The target is a Type I secretion C-terminal target domain-containing protein from Cyanophyceae, possibly a single domain of it: MTVSTNSTTLTLIGSNDRDTLIGTSGHDIIIGGLGGDTLTGGAGFDQFVYESFSDRTDKITDFNPDEDMVVLTDVFAEIGYQGIDPIADGYLQFVQTGSDARVQIDPDGVDGFHAFRTMAILENVTIESLSVGSNVIV

The starting design is a 77-residue minibinder: SEELTPEEEELLEDVEEEEVESMIRKMQRYVRRNGGGEEAAEAILAMFLKKNFSSPKKARAFVKRNARRIRAALAAA

Computed backbone of the complex, before any changes:
Amino acid sequence: MTVSTNSTTLTLIGSNDRDTLIGTSGHDIIIGGLGGDTLTGGAGFDQFVYESFSDRTDKITDFNPDEDMVVLTDVFAEIGYQGIDPIADGYLQFVQTGSDARVQIDPDGVDGFHAFRTMAILENVTIESLSVGSNVIV
Amino acid sequence: SEELTPEEEELLEDVEEEEVESMIRKMQRYVRRNGGGEEAAEAILAMFLKKNFSSPKKARAFVKRNARRIRAALAAA
Repeated sequence: MTVSTNSTTLTLIGSNDRDTLIGTSGHDIIIGGLGGDTLTGGAGFDQFVYESFSDRTDKITDFNPDEDMVVLTDVFAEIGYQGIDPIADGYLQFVQTGSDARVQIDPDGVDGFHAFRTMAILENVTIESLSVGSNVIV
Repeated sequence: SEELTPEEEELLEDVEEEEVESMIRKMQRYVRRNGGGEEAAEAILAMFLKKNFSSPKKARAFVKRNARRIRAALAAA
């Protein structure tokens, strides 16, 4: 039996505890929730969705910059950011730590007193492969 | 003592070096723009700690571990 995953989008939603979520070969939507989660998208064009600044810190084990996305739209709505360039405004940055890329958010911007906090660790990803509006959605 | 207790180390387990660097840089930026100096340093530090830590014990552990970098950041250039 052959099951086609090309037309199927699965949604995986974690609890408020540390979870391990493993997607399929289809196009998955993965929402880890609270707690530091371990997320694996599998093949396909997957979306790793963060609903709140509190949904940190997740490890994404197989993020593919050419196929997958980190979706931060709800986080930026929550913190009230209405600008055009969150990196230039000091709300978003990417930090390379060894072979891994960290996606970090500062909820009150360059002139605020809050530090950047890591939302996601993208294992074996270079920060040069990350682009707002392509694989990081604000 | 300069060494952290096991309790203090546990409180800071979820604080990454990259996040510490972010806070230190923001302290430096603030001092460059607004001035610092010895008399202001305690107040400036309090503003940063209040925003970043909800637990006073965690904030004190953070300061204990990073005292040299914090002091350097808050000194007027």

The site centers on a target loop running from P107 to F116, with the strand residues T97, R102, D106, R117 and T118 alongside. The binder meets it with helix 2, the loop before that helix, and helix 3. Every swap is in the binder, and residues numbered above 90 belong to the target. All structures and binding outcomes here come from computation, not from experiment. Each mutant is made from, and compared with, the best design so far.

What does E16L/E19D/M23I do to the starting design? It is expected to hurt. Originally, the loop residue E16 forms a salt bridge with R102 and a hydrogen bond with T118. In helix 2, E19 pairs with R117 and M23 rests on A115. Leucine has no charge and aspartate has less reach than glutamate, so both arginines may lose their partners, but the mutant cannot be placed reliably enough to tell.

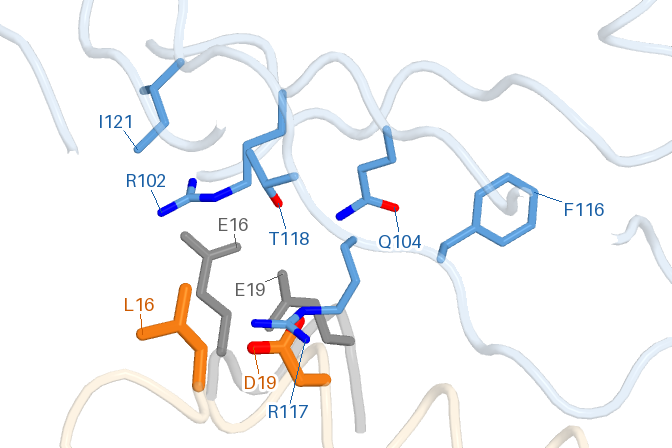
E19D and E16L near R102, R117 and T118, with old side chains in gray, new ones in orange and target residues in blue. These views use one predicted model apiece and draw its polar contacts as dashes; the description keeps to bonds found in a majority of the models.

How does E19L/M47F/F48V fare? Predicted affinity is far lower, and no dependable bound structure emerges. Leucine cannot reproduce E19's salt bridge with R117. M47 and F48, in helix 3, both lie against F113, so enlarging one and shrinking the other may also spoil the fit around that ring.

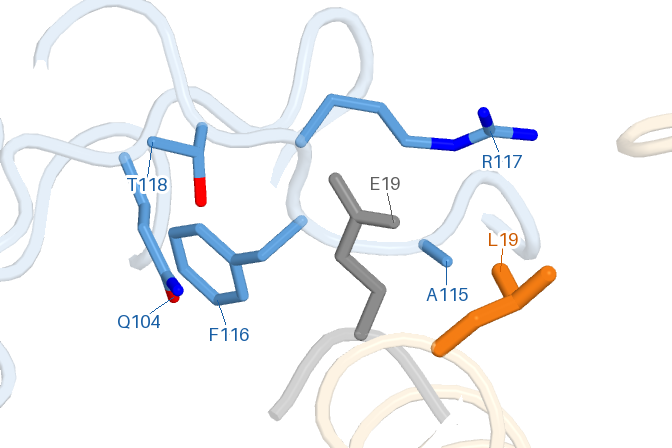
E19L beside the target's F116, R117 and T118.

Is R29F/F48W a better or poorer predicted binder? It is a much poorer one. R29, in helix 2, lies along V110 and pairs with D111. Phenylalanine could offer the nonpolar contact but not the charge, and tryptophan may be too large for the place of F48 beside F113. With the binder's position uncertain, both ideas remain inferences.

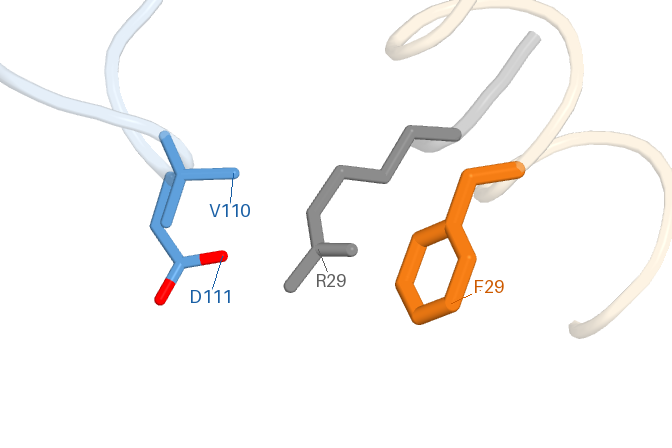
R29F near V110 and D111, with the mutant laid onto the earlier design's pose.

What follows from K26N/K51H? The calculation disfavors it and leaves the binding geometry unsettled. K26, in helix 2, forms salt bridges with D106 and D108 and hydrogen bonds with the backbone of G109, G112 and H114. A short, neutral asparagine is unlikely to replace that network. Histidine also lacks the long chain that K51, in helix 3, lays against F113 and H114.

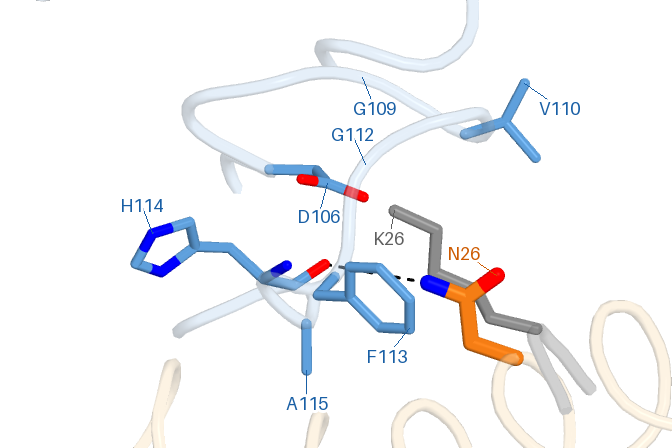
K26N with D106 and the target loop from G109 to A115.

Where does D14G/Y30F/N52V leave the complex? It is predicted to destabilize it severely, and no trustworthy arrangement is found. The loop residue D14 only grazes R117, and Y30, in helix 2, leans on F113 with a ring that phenylalanine retains. The clearest chemical loss is in helix 3, where N52 hydrogen-bonds to the backbone of F113 and A115. Valine's side chain cannot do that, though its share of the damage is unknown.

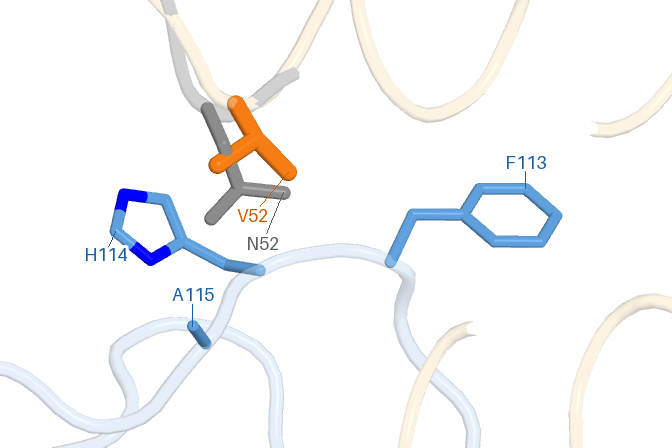
N52V near F113, H114 and A115, superimposed on the earlier design's pose.

What is expected of E19K/K26D/Y30N? It is expected to hurt badly. The charge reversals would put lysine opposite R117 and aspartate opposite D106 and D108, turning attraction into likely repulsion. Y30 also gives up the ring that touches F113. The model offers no credible docking for the combination.

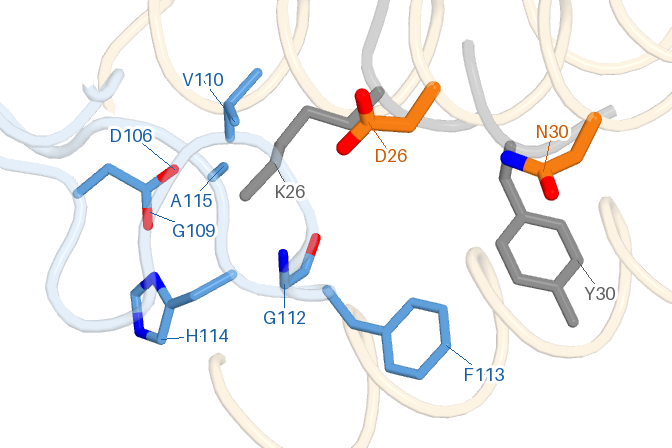
K26D and Y30N near D106, G112 and F113, overlaid on the earlier design's pose.

How does the calculation treat K26Y/R29H? It strongly disfavors the pair and cannot place the binder with confidence. K26 and R29 present flexible, positive side chains to D106, D108 and D111. Tyrosine is neutral and histidine mostly so, which probably leaves this acidic stretch poorly matched.

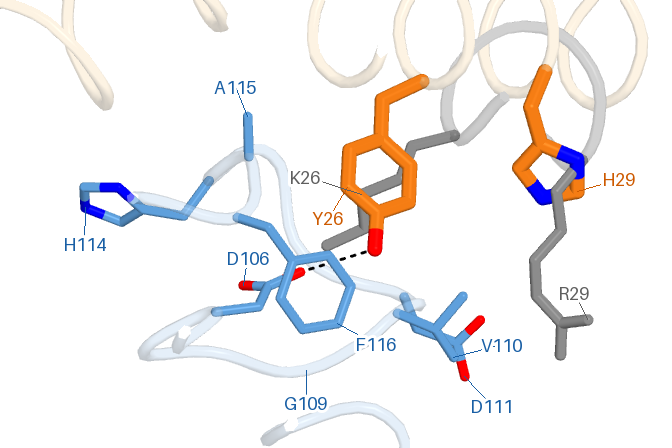
K26Y and R29H near the target's D106, V110 and D111.

What does Y30Q/I44V do to predicted affinity? It raises it. Where Y30 simply leans on F113, Q30 keeps that contact and adds hydrogen bonds to the backbone of D111 and G112. In helix 3, V44 touches F113, whereas I44 has no steady target contact. Glutamine's amide and a closer fit around the ring could both contribute, even though the binder's S22 loses its hydrogen bond to the F116 backbone. Both swaps are carried forward into the new best design so far.

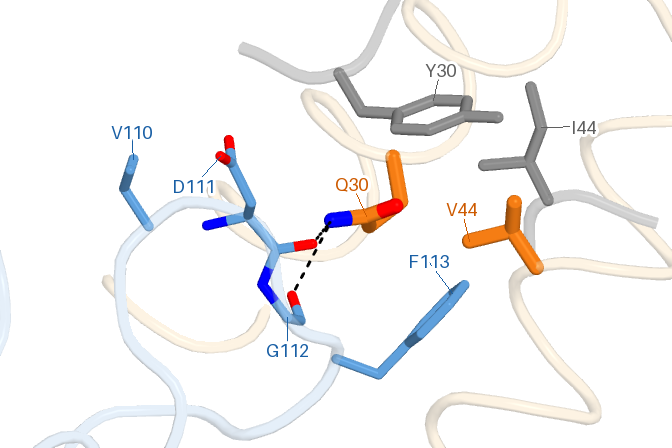
Y30Q and I44V beside D111, G112 and F113.

How does R33E/F48Y compare with that design? It is a far poorer predicted binder, with no reliable placement. R33, in helix 2, sits against D111, so glutamate would bring like charges together. F48 now touches A115, and tyrosine would add a hydroxyl to that nonpolar contact. Either change could be costly.

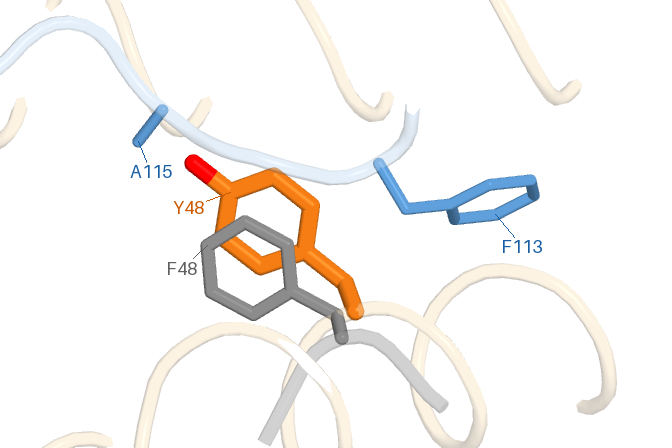
F48Y next to the target's F113 and A115.

What happens with D14E/E16D/F48W? Predicted affinity drops sharply, and the bound structure becomes uncertain. In the best design so far, D14 makes a salt bridge and a backbone hydrogen bond with R117, while E16 engages R102 and T118. The acidic swaps preserve charge but alter reach, which may matter here. Tryptophan may also crowd the contact that F48 makes with A115.

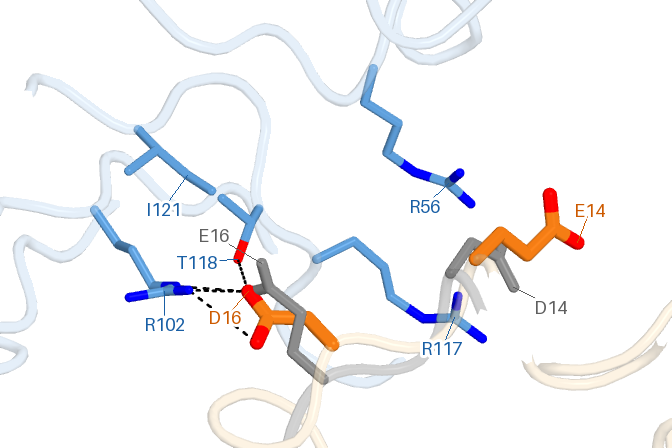
E16D and D14E near the target's R56, R102, R117 and T118.

Is V15Q/K26L favored or disfavored? It is heavily disfavored by the calculation, which finds no convincing complex. The loop residue V15 only brushes R117. K26 looks like the greater loss, since leucine might imitate its contact with F113 but cannot pair with D106 or donate side-chain hydrogen bonds to the loop backbone.

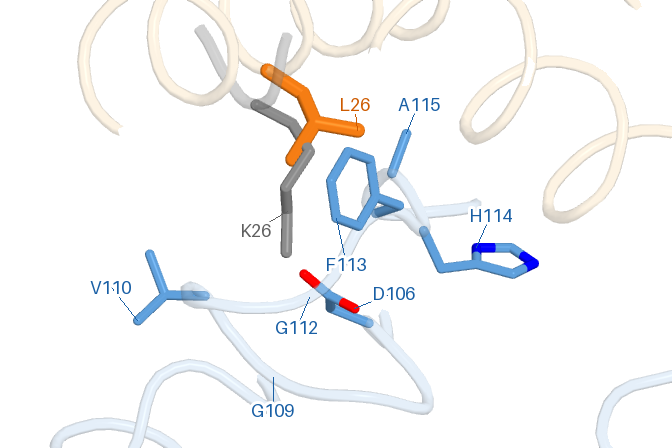
K26L with the target's D106, G109, G112, F113 and H114.

What is the effect of E19Y/K26Y? It is predicted to destabilize the complex greatly. Bulky neutral rings replace the charges that pair E19 with R117 and K26 with D106. No clear docking remains to inspect, but the result fits the idea that this site needs complementary charges more than added aromatic surface.

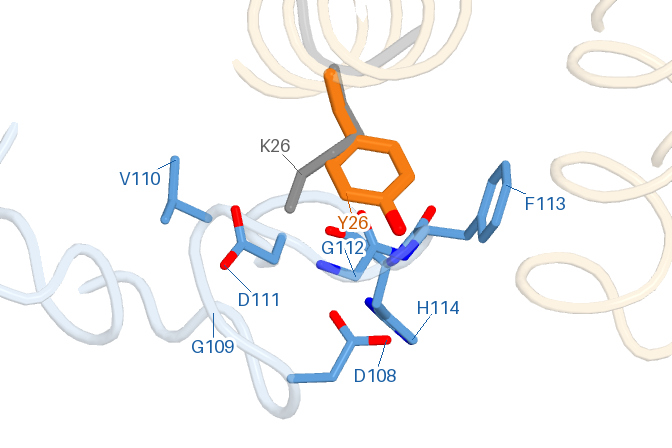
K26Y beside the target loop from D108 to H114, laid onto the earlier design's pose.

How does V15A/K51E turn out? It is expected to hurt a great deal, and the binder's placement is doubtful. Trimming V15 sacrifices only a glancing contact with R117. K51 lies against F113 and H114, with D108 nearby, so a negative charge there may be repelled by the target.

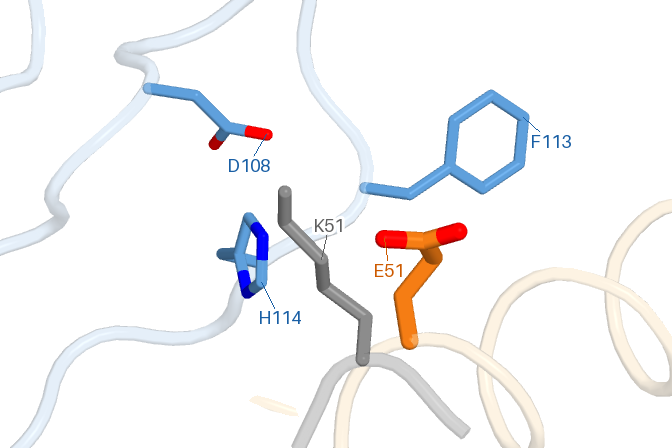
K51E near the target's D108, F113 and H114.

What comes of E16D/Q30Y? The mutant is a much poorer predicted binder and has no well-defined position on the target. Restoring tyrosine removes the amide with which Q30 bonds to the backbone of D111 and G112. The starting design docks with Y30, however, so that loss is probably not the whole story. Shortening E16 may also disturb its contacts with R102 and T118.

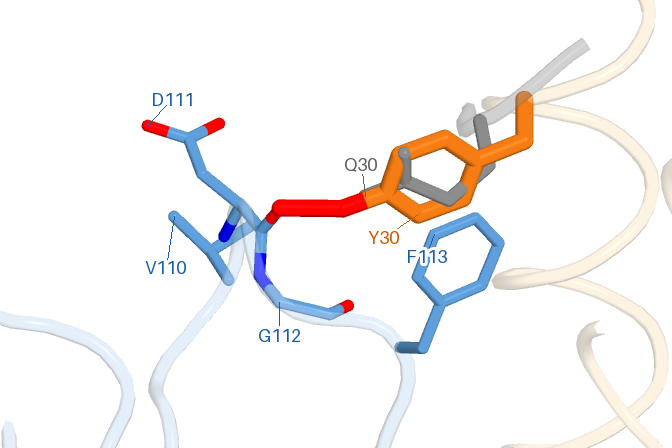
Q30Y beside the target's D111, G112 and F113.

Which way does F48M/K51R move the prediction? It is predicted to stabilize the complex. R51 keeps lysine's contacts with F113 and H114 and also reaches D108 to form a salt bridge. The flexible M48 settles against F113, whereas F48 touches A115. Elsewhere, S22 regains its hydrogen bond to the F116 backbone and M23 loses contact with R117. The added charge pair is a plausible benefit, but neither swap is tested alone. Both stay in the new best design so far.

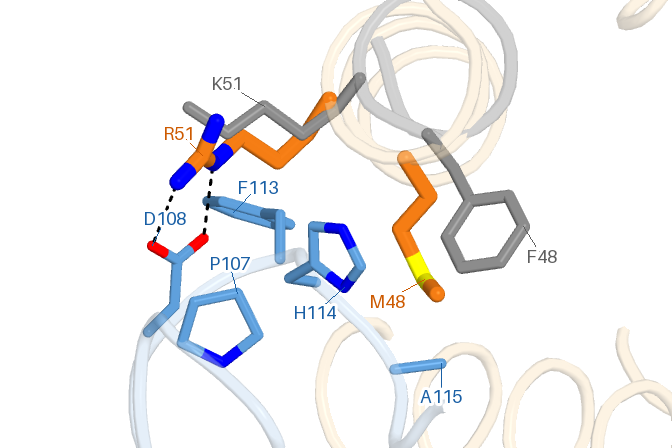
K51R and F48M near D108, F113, H114 and A115.

What is the verdict on E16D/M23F/M47Q? Predicted affinity is lower. D16 still pairs with R102 but loses the hydrogen bond to T118. F23 and Q47 keep their predecessors' contacts with A115 and F113, respectively, although glutamine is a more polar neighbor for the ring. D14 leaves R117 for the target's R56, and E19 also loses its salt bridge with R117. These losses may outweigh the contacts that the binder's E18 gains with T97 and S22 with F116.

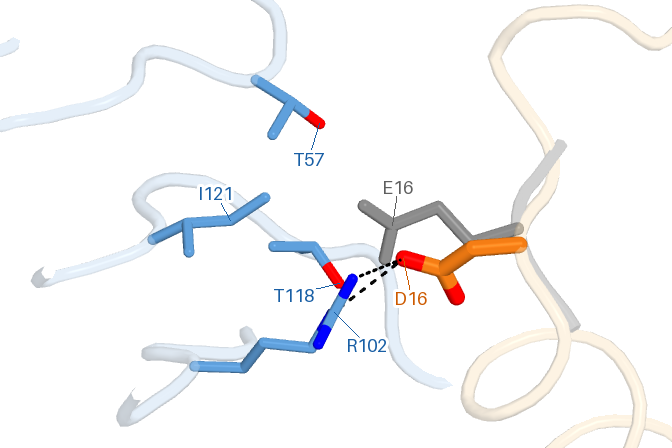
E16D beside the target's R102, T118 and I121.

Is E16L/Q30N expected to help or hurt? It is expected to hurt substantially. L16 touches T118 but loses E16's hydrogen bond to it and the salt bridge with R102. The shorter N30 still contacts F113 and bonds to the G112 backbone, but no longer reaches that of D111. A new contact between K26 and V110 apparently does not make up for the missing polar interactions.

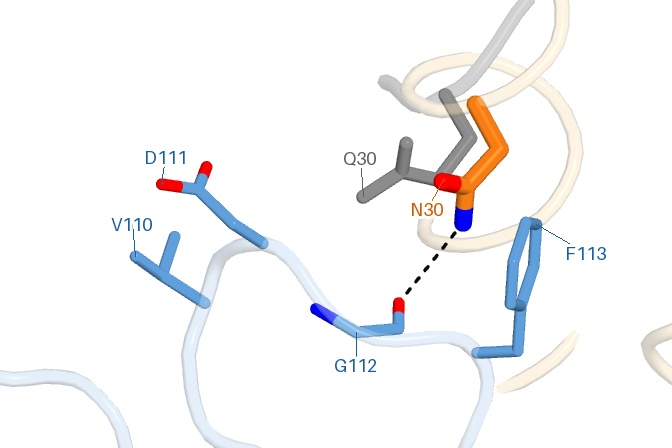
Q30N beside the target's D111, G112 and F113.

How does the calculation rate M23F/R33K/A46S? It favors the mutant. F23 rests on A115 as M23 does, and K33 keeps R33's salt bridge with D111 while giving up its close packing there. Position 46, in helix 3, has no steady target contact as either alanine or serine. These local contacts do not explain the gain. A subtle repositioning might, since E16 now nestles against R102 and T118, and E18 hydrogen-bonds to T97. All three swaps are kept in the best design so far.

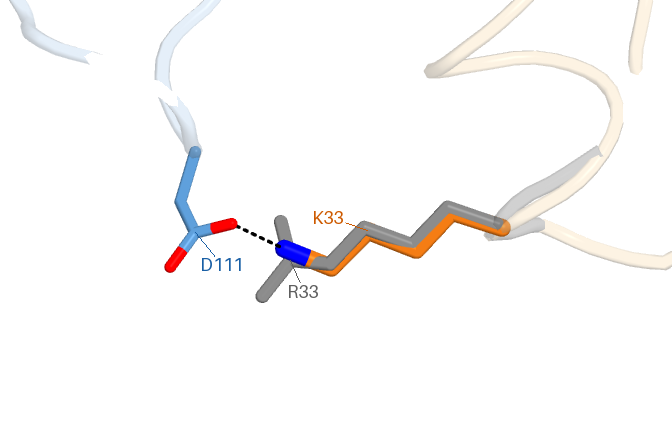
R33K next to the target's D111.

What does S22T/K33N do to that design? It makes it a far poorer predicted binder, without a dependable bound structure. S22, in helix 2, sits against F116 and hydrogen-bonds to its backbone. Threonine keeps the hydroxyl, but its extra methyl group may not fit. Asparagine removes the charge with which K33 pairs with D111.

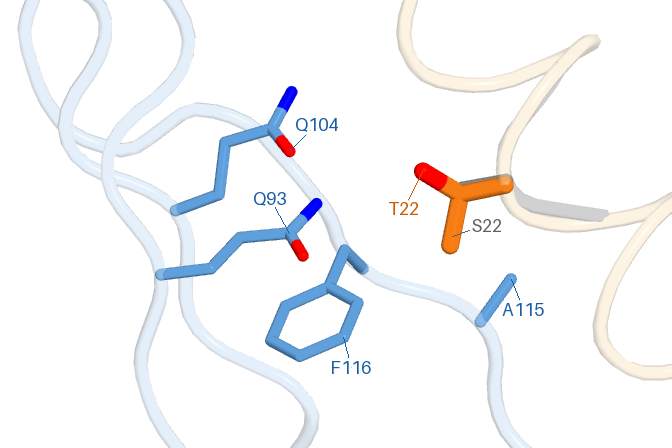
S22T near Q104, A115 and F116, superimposed on the earlier design's pose.

The best design overall carries M23F/Y30Q/R33K/I44V/A46S/F48M/K51R. Its predicted affinity is far higher than that of the starting design, and its interface is modelled with confidence.

Its sequence is: SEELTPEEEELLEDVEEEEVESFIRKMQRQVRKNGGGEEAAEAVLSMMLKRNFSSPKKARAFVKRNARRIRAALAAA

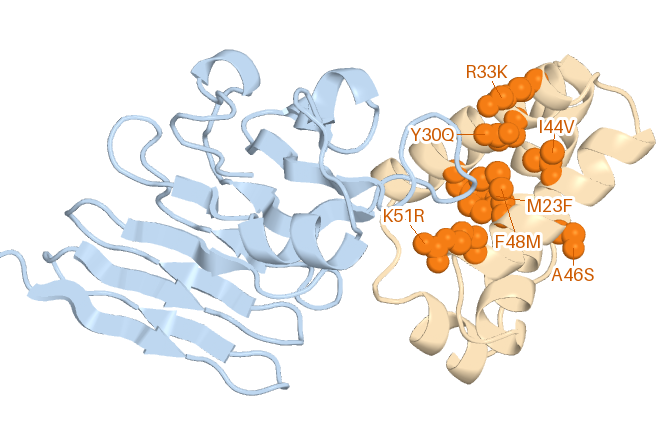
The final complex, with the target in pale blue, the binder in pale orange and the side chains that differ from the start as orange spheres.

The predictions favor a binder that matches the charges across this site. Acidic D14, E16, E18 and E19 face R102 and R117, with hydrogen bonds extending to T97 and T118. Basic K26, R29, K33 and R51 meet D106, D108 and D111. The binder's K58, in helix 4, remains close to the like-charged R117, a possible weakness that no mutant tests.

The calculation also favors polar side chains of the right length to meet the target's exposed backbone: a small S22 at F116, lysine at 26 within the loop, glutamine at 30 reaching D111 and G112, and N52 at F113 and A115. Modest or flexible nonpolar residues, V44, M47 and M48, surround F113, while F23 covers A115.

The changes to avoid, by these predictions, are replacing K26, shortening or neutralizing E16 and E19, putting acids near the target's aspartates, and enlarging position 48 to tyrosine or tryptophan. Because every mutant combines swaps, these preferences are inferred from recurring patterns and are not established for any single position.